Designing a nanobody against a Pedobacter intein-encoded endonuclease-like protein

The target is an intein-encoded DNA endonuclease-like protein from Pedobacter, possibly a single domain of it: MSNATSLPFEICTKVISEVEVGEVVANLGKILEIEEAPQAYCLVIERLGEKQVIKFEKHTLLILISNENVIHMNMEGEI

The starting binder is this nanobody, numbered sequentially along its chain: QVQLQESGGGLVQAGGSLRLSCAASGRTSSINLMAWFRQTPGKEREFVAAIFWSSGSTLYADSVKGRLTISRGNAKNTVSLQMNVLKPDDTAVYYCAALAEDSDLQKSYWGQGTQVTVSS

In silico complex, binder last:
Amino acid sequence: MSNATSLPFEICTKVISEVEVGEVVANLGKILEIEEAPQAYCLVIERLGEKQVIKFEKHTLLILISNENVIHMNMEGEI
Amino acid sequence: QVQLQESGGGLVQAGGSLRLSCAASGRTSSINLMAWFRQTPGKEREFVAAIFWSSGSTLYADSVKGRLTISRGNAKNTVSLQMNVLKPDDTAVYYCAALAEDSDLQKSYWGQGTQVTVSS
């Protein structure tokens, strides 16, 4: 697969009870903290250096971007 | 709460095209994204495509890139999935999904599904 100008990433989905710190939620950011509450999961998510607390209903499916160092845009030499 | 209704499924020959639609109703102002998933018997639901409501950004599974296109529909609170160059492996029940906020809590909603069958 040629990735010269695009972000190479894999996409997966997980039920929120299975996500882990360090995983990246599409369009939201990197999970820094996870707390299970009686009615929800509370995630601390970092995007562009800013932190947000987002609450999700239990059993929510999240779209995750996986594969480590490829989260950075334009890591190829030529942009 | 949000209700989702899919339409546009059916039988099509390999190489053909279909256009699926999903209409959202109810408390639609809080929708953050809408997506398509598909499922074949005996397997888990597979992500197909998503569109993020505010930005309009789209995301696709590798298996469908270049053939399937998600977009906002012409009708209010509608998304479409344009399906081109269909293959027998695309045969599945296609589900519309939405992630929407209710009182600071993100909730997922699902339609009942629409069957797509691609014959050789």

All structures and outcomes here are computed predictions that have not been tested experimentally.

The first variant puts F52N, L59Y and S108K on the binder, and predicted affinity falls sharply. In the starting sequence, CDR2 residue Phe52 rests against the target's Ala26 and Asn27, and Leu59 against its Phe9 and Ile11. Ser108, in CDR3, only grazes target Glu57 and Thr60. The variant has no reliable modelled placement, and no single substitution can be blamed.

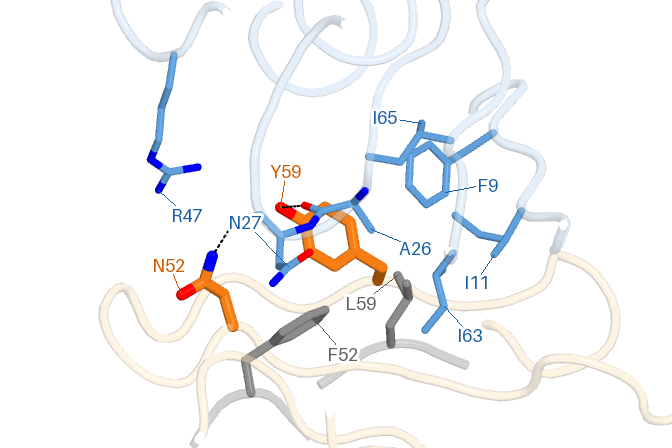
Binder substitutions L59Y and F52N near target Phe9, Ile11, Ala26 and Asn27, with old side chains gray, new ones orange and target residues blue. Throughout, dashed lines are the polar contacts of just the one model drawn; the text counts only contacts that most of the models share.

Introducing A50L is predicted to lower binding greatly. Ala50, in the binder's CDR2, makes only slight contact with target Ile63. Leucine might seem a good way to extend that hydrophobic contact, but the complex no longer settles into a convincing arrangement, perhaps because there is too little room.

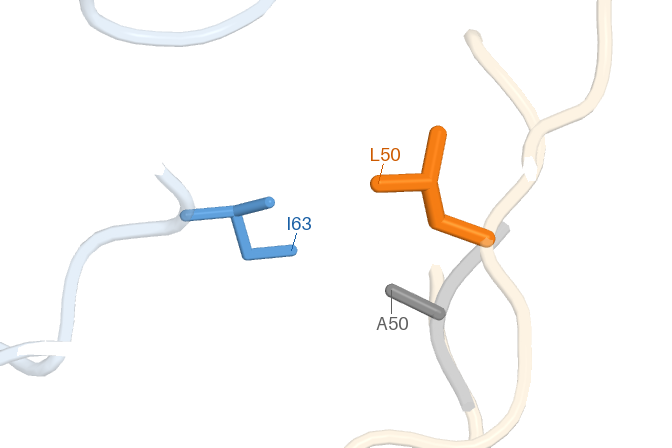
A50L beside target Ile63.

Versus the parent sequence, L99F binds much worse in the prediction. CDR3 residue Leu99 brushes the target's Phe56 and Thr60, while phenylalanine brushes target Leu61 instead. The ring adds no substantial packing, and such faint contacts do not explain so large a loss.

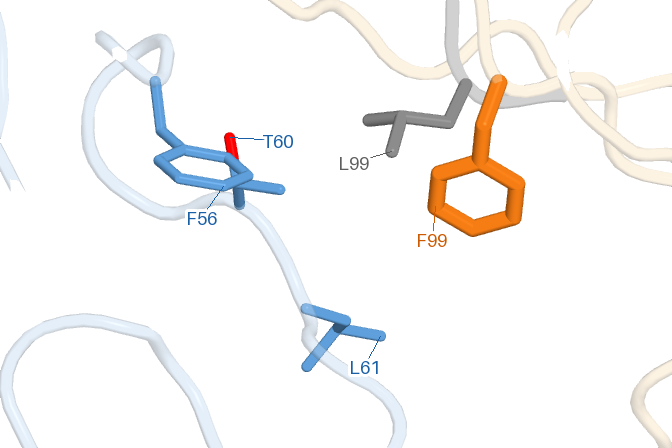
L99F with target Phe56, Thr60 and Leu61.

With F52M on the binder, predicted affinity increases. Methionine keeps the contact with target Asn27 but gives up Ala26. Elsewhere, the backbone of binder Asn32 gains a hydrogen bond to target Asn27, binder Leu59 reaches target Ile65, and binder Ser108 bonds to the backbone of target Leu61. Replacing a rigid ring with a slimmer nonpolar side chain may let the whole binder sit more snugly. This variant becomes the parent sequence.

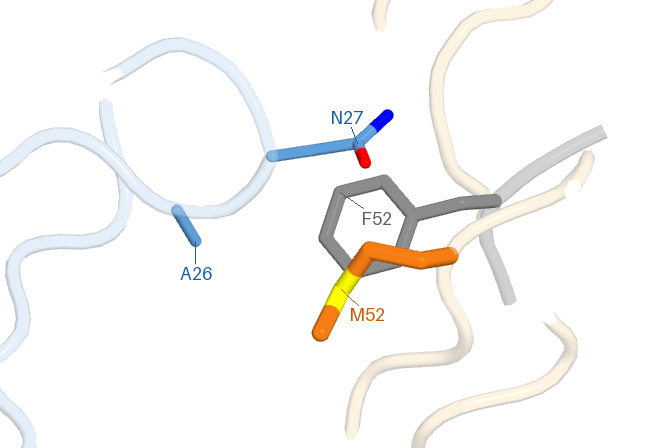
F52M next to target Ala26 and Asn27.

Introducing N32Y is expected to weaken binding severely. Asn32, in CDR1, holds target Asn27 through its backbone, yet with tyrosine here the binder has no dependable position on the target. Tyrosine has the same backbone atoms, so the trouble probably lies in how its side chain fits or shapes the loop.

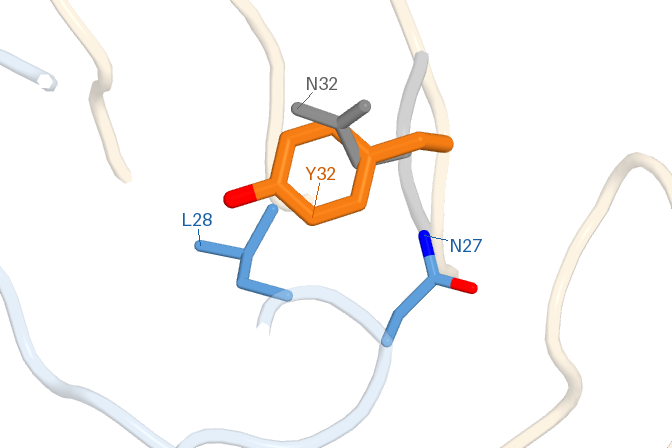
N32Y near target Asn27 and Leu28.

Compared with the parent sequence, L33P is predicted to bind better. Leu33, in CDR1, lies against target Ile63, whereas proline lies against target Asn27. Binder Asn32 gains a hydrogen bond to target Glu78, and binder Met52 now also meets the target's Ala26 and Glu78. Proline restricts the backbone and may hold CDR1 in a shape that suits these target loops. L33P joins F52M in the parent sequence.

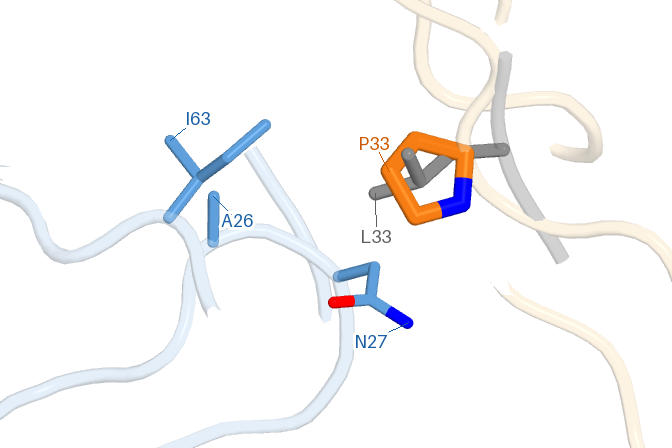
L33P with target Ala26, Asn27 and Ile63.

The Q106R variant has much lower predicted affinity. Gln106, in CDR3, pairs backbone to backbone with the target's Lys55 and Glu57, leans on its Phe56, and bonds through the backbone to its Thr60. Arginine keeps all this and adds target Ile54. The losses come farther away: binder Asn32 and Ser54 lose hydrogen bonds to target Glu78, and binder Met52 leaves target Ala26, although Asn32 gains a bond to target Asn27. The longer, charged side chain may shift the binder at the expense of the other loops.

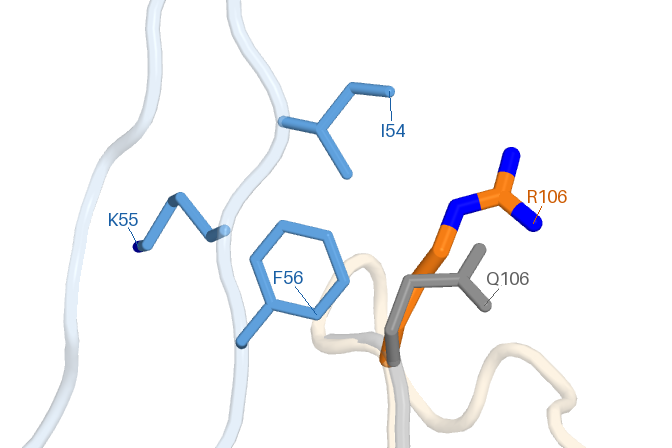
Q106R alongside target Ile54, Lys55 and Phe56.

Introducing N32R is predicted to reduce binding steeply. Binder Asn32 bonds to both Asn27 and Glu78 of the target, and arginine could in principle form a salt bridge with that glutamate. Instead, no trustworthy complex emerges. Opposite charge is apparently no replacement for the fit of a short amide.

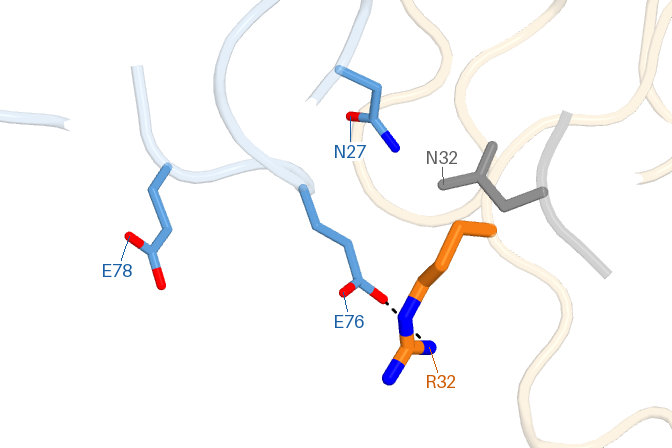
N32R among target Asn27, Glu76 and Glu78.

Against the parent sequence, N32V is modelled as a far weaker binder. Valine is close to asparagine in size, but its side chain cannot hydrogen bond, and it keeps no consistent contact with the target. Binder Met52 also loses the target's Ala26 and Glu78, and binder Ser55 loses its backbone bond to Glu78. Being small seems insufficient here, and asparagine's shape and polarity probably both matter.

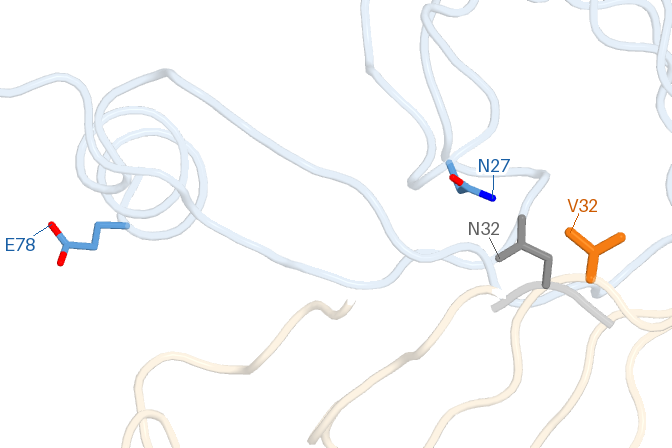
N32V facing target Asn27 and Glu78.

With L59Y alone added to the parent sequence, computed affinity drops markedly. Binder Leu59 sits in a hydrophobic patch formed by the target's Phe9, Ile11, Ile65 and Ile79. Tyrosine keeps the others but loses Ile79, while binder Asn32, Met52 and Ser54 lose contacts with the adjacent target Glu78. The ring may displace this end of the target chain.

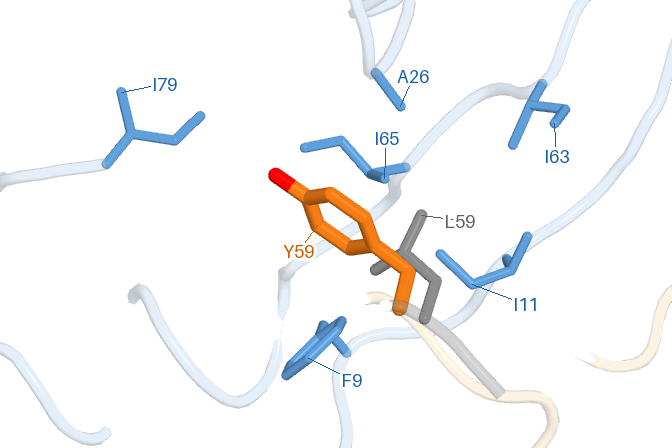
L59Y at the target patch containing Phe9, Ile11, Ile65 and Ile79.

Introducing L99I is expected to lower binding considerably. Binder Leu99 skims the target's Asn27, Thr60, Leu61 and Leu62, and isoleucine skims the same residues except Asn27. Binder Asn32, Met52 and Ser54 again lose contacts with target Glu78. Since phenylalanine also fares poorly, leucine's exact shape may help position the binder's loops, though the local contacts do not show how.

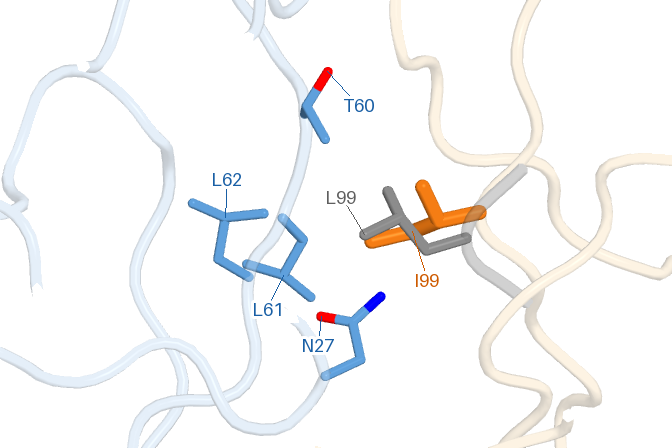
L99I near target Asn27, Thr60, Leu61 and Leu62.

Versus the parent sequence, the combination of M52L, D104S and S108T binds better in the prediction. Binder Leu52 keeps the target's Ala26 and Glu78 but drops Asn27. In CDR3, Ser104 grazes target Lys55 just as aspartate does, and Thr108 preserves serine's hydrogen bond to the backbone of target Leu61. Binder Ser54 loses a bond to target Glu78. Leucine and threonine are less flexible than the residues they replace, which might help, but the contacts do not explain the gain or single out a substitution. All three enter the parent sequence.

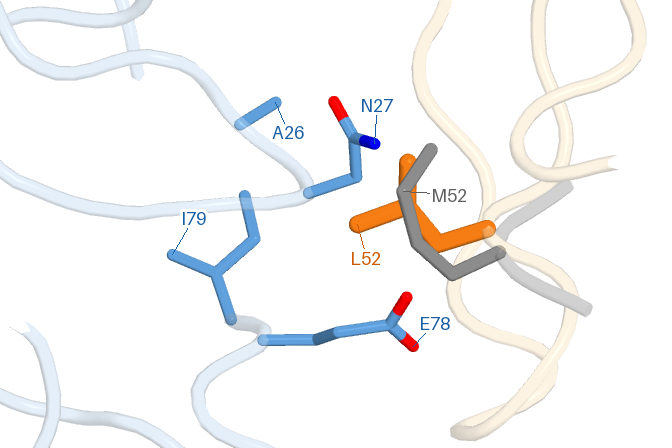
M52L with target Ala26, Asn27, Glu78 and Ile79.

The L59P variant shows a large fall in predicted affinity. In the current parent sequence, binder Leu59 spans the target's Ile11 and Ile79. Proline touches Phe9 and Ile11 but misses Ile79, and binder Asn32 and Leu52 release target Glu78. Asn32 also trades its backbone bond to target Asn27 for a side-chain one. A new salt bridge between binder Lys107 and target Glu57 evidently does not compensate.

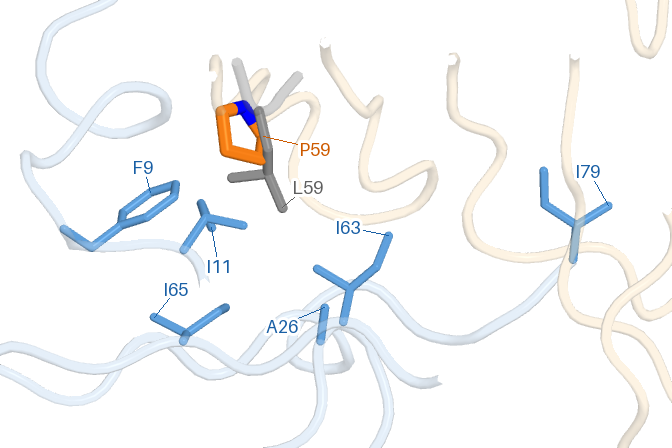
L59P near target Phe9, Ile11 and Ile79.

Introducing L59W is predicted to cut binding substantially. Tryptophan keeps target Ile11 and reaches Ala26 and Ile65, but it too loses Ile79. Binder Asn32, Leu52 and Ser55 give up contacts with target Glu78. Extra hydrophobic surface seems worth little if it unsettles the target's tail.

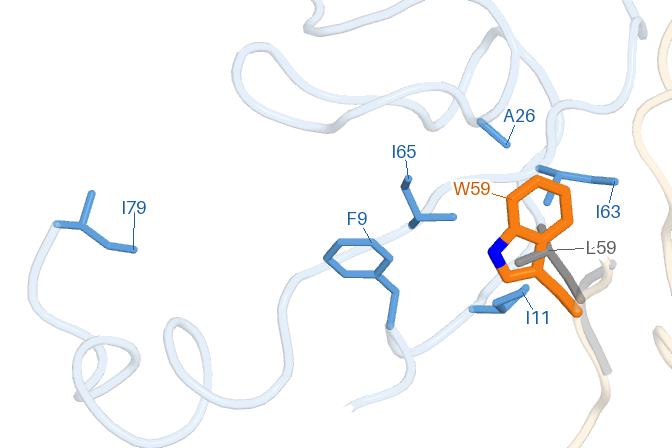
L59W among target Ile11, Ala26, Ile65 and Ile79.

Relative to the parent sequence, a variant with N32Y, Q106A and T108Q is computed to bind far worse. Binder Tyr32 rests on target Leu28 instead of bonding to Asn27 and Glu78. Ala106 retains the backbone pairing and the contact with target Phe56, but loses the bond to Thr60. Gln108 keeps the bond to the target's Leu61 backbone and adds packing against Thr60 and Leu61. Binder framework residues Phe37 and Phe47 gain target Ile63, while CDR2 loses contacts with target Ala26 and Glu78. N32Y is a plausible culprit given its earlier result, but the effects cannot be separated.

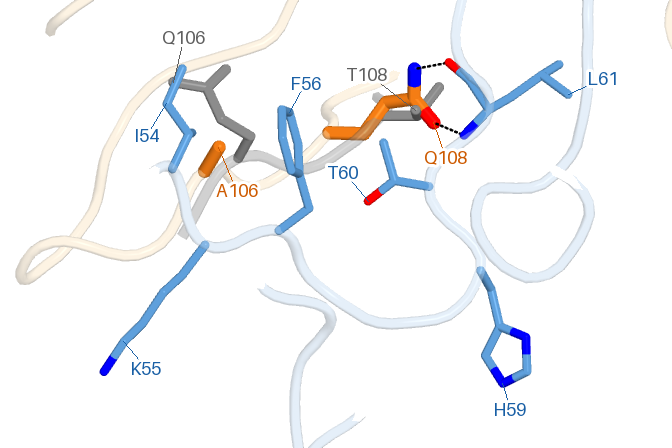
Q106A and T108Q with target Lys55, Phe56, Thr60 and Leu61.

With L59V on the binder, predicted affinity is greatly decreased. The shorter valine reaches target Ile11 but not Ile79, and binder Asn32 and Leu52 lose target Glu78. Binder Phe47 gains target Ile63, while binder Phe37 loses target Leu61. Larger and smaller replacements thus share the same defect, suggesting that leucine has the particular shape needed to bridge Ile11 and Ile79.

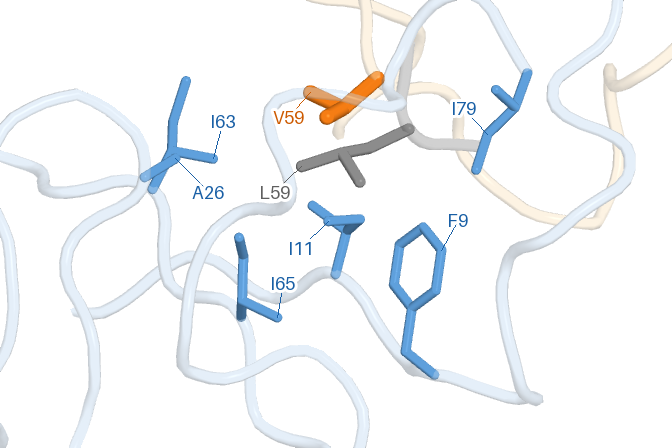
L59V with target Ile11, Ile63 and Ile79.

Introducing N32Y, L52S and Q106V together is expected to lower binding sharply. Binder Tyr32 again exchanges its hydrogen bonds for contact with target Leu28. Ser52 bonds to target Asn27 but gives up leucine's packing against Ala26 and Glu78. Val106 keeps glutamine's contacts and adds target Ile54. Binder Phe47 gains target Ile63, and binder Ser55 loses its backbone bond to target Glu78. The weakened hold on Glu78 may matter, but no substitution is isolated here.

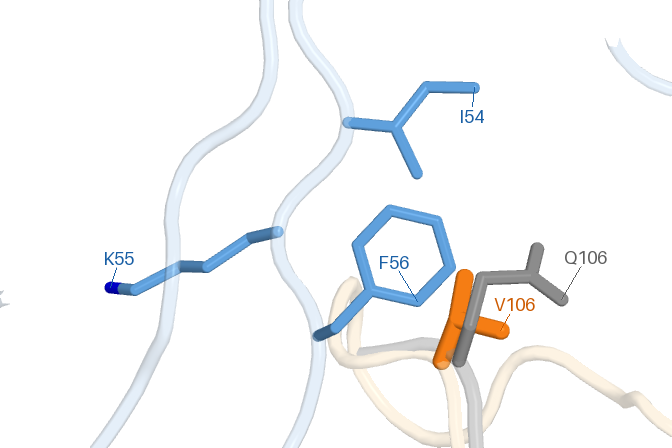
Q106V beside target Ile54, Lys55 and Phe56.

The best design overall carries L33P, F52L, D104S and S108T. It is predicted to bind far better than the starting nanobody, with a confidently modelled interface: QVQLQESGGGLVQAGGSLRLSCAASGRTSSINPMAWFRQTPGKEREFVAAILWSSGSTLYADSVKGRLTISRGNAKNTVSLQMNVLKPDDTAVYYCAALAEDSSLQKTYWGQGTQVTVSS

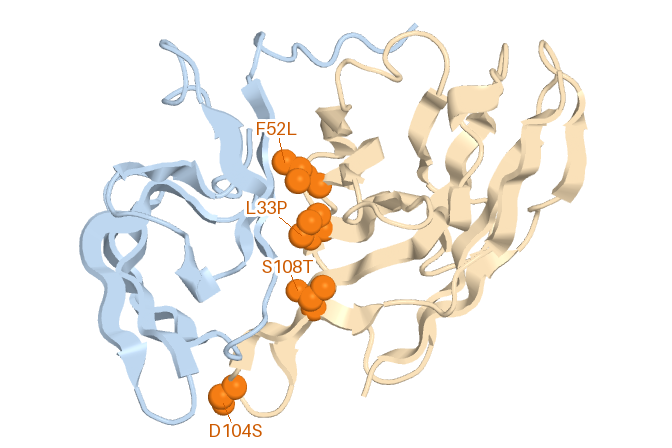
The final complex, with the target pale blue, the binder pale orange and side chains that differ from the start as orange spheres.

The predictions favor a binder that holds the target's Ala26 and Asn27 loop together with its tail around Glu78 and Ile79. That calls for the short amide of Asn32, proline at binder position 33, and a nonpolar, nonaromatic side chain such as leucine or methionine at 52. The binder's small, polar Ser54, Ser55 and Ser57 add hydrogen bonds to the tail, and Leu59 links target Ile79 to Ile11.

The binder's aromatic Phe37, Phe47 and Trp110 cover the target's Ile11, Thr13 and Leu61. In CDR3, Leu105 lies against target Lys55 and Phe56, Lys107 lies against target Glu57, and Gln106 pairs with the target backbone. Threonine or serine at 108 supplies a hydroxyl for the backbone of target Leu61.

The predictions argue against leucine at binder position 50, arginine at 106, and every tested replacement of Asn32, Leu59 or Leu99. Above all, they disfavor substitutions that gain a local contact while broadly loosening the hold of CDR1 and CDR2 on the target's Glu78 and Ile79.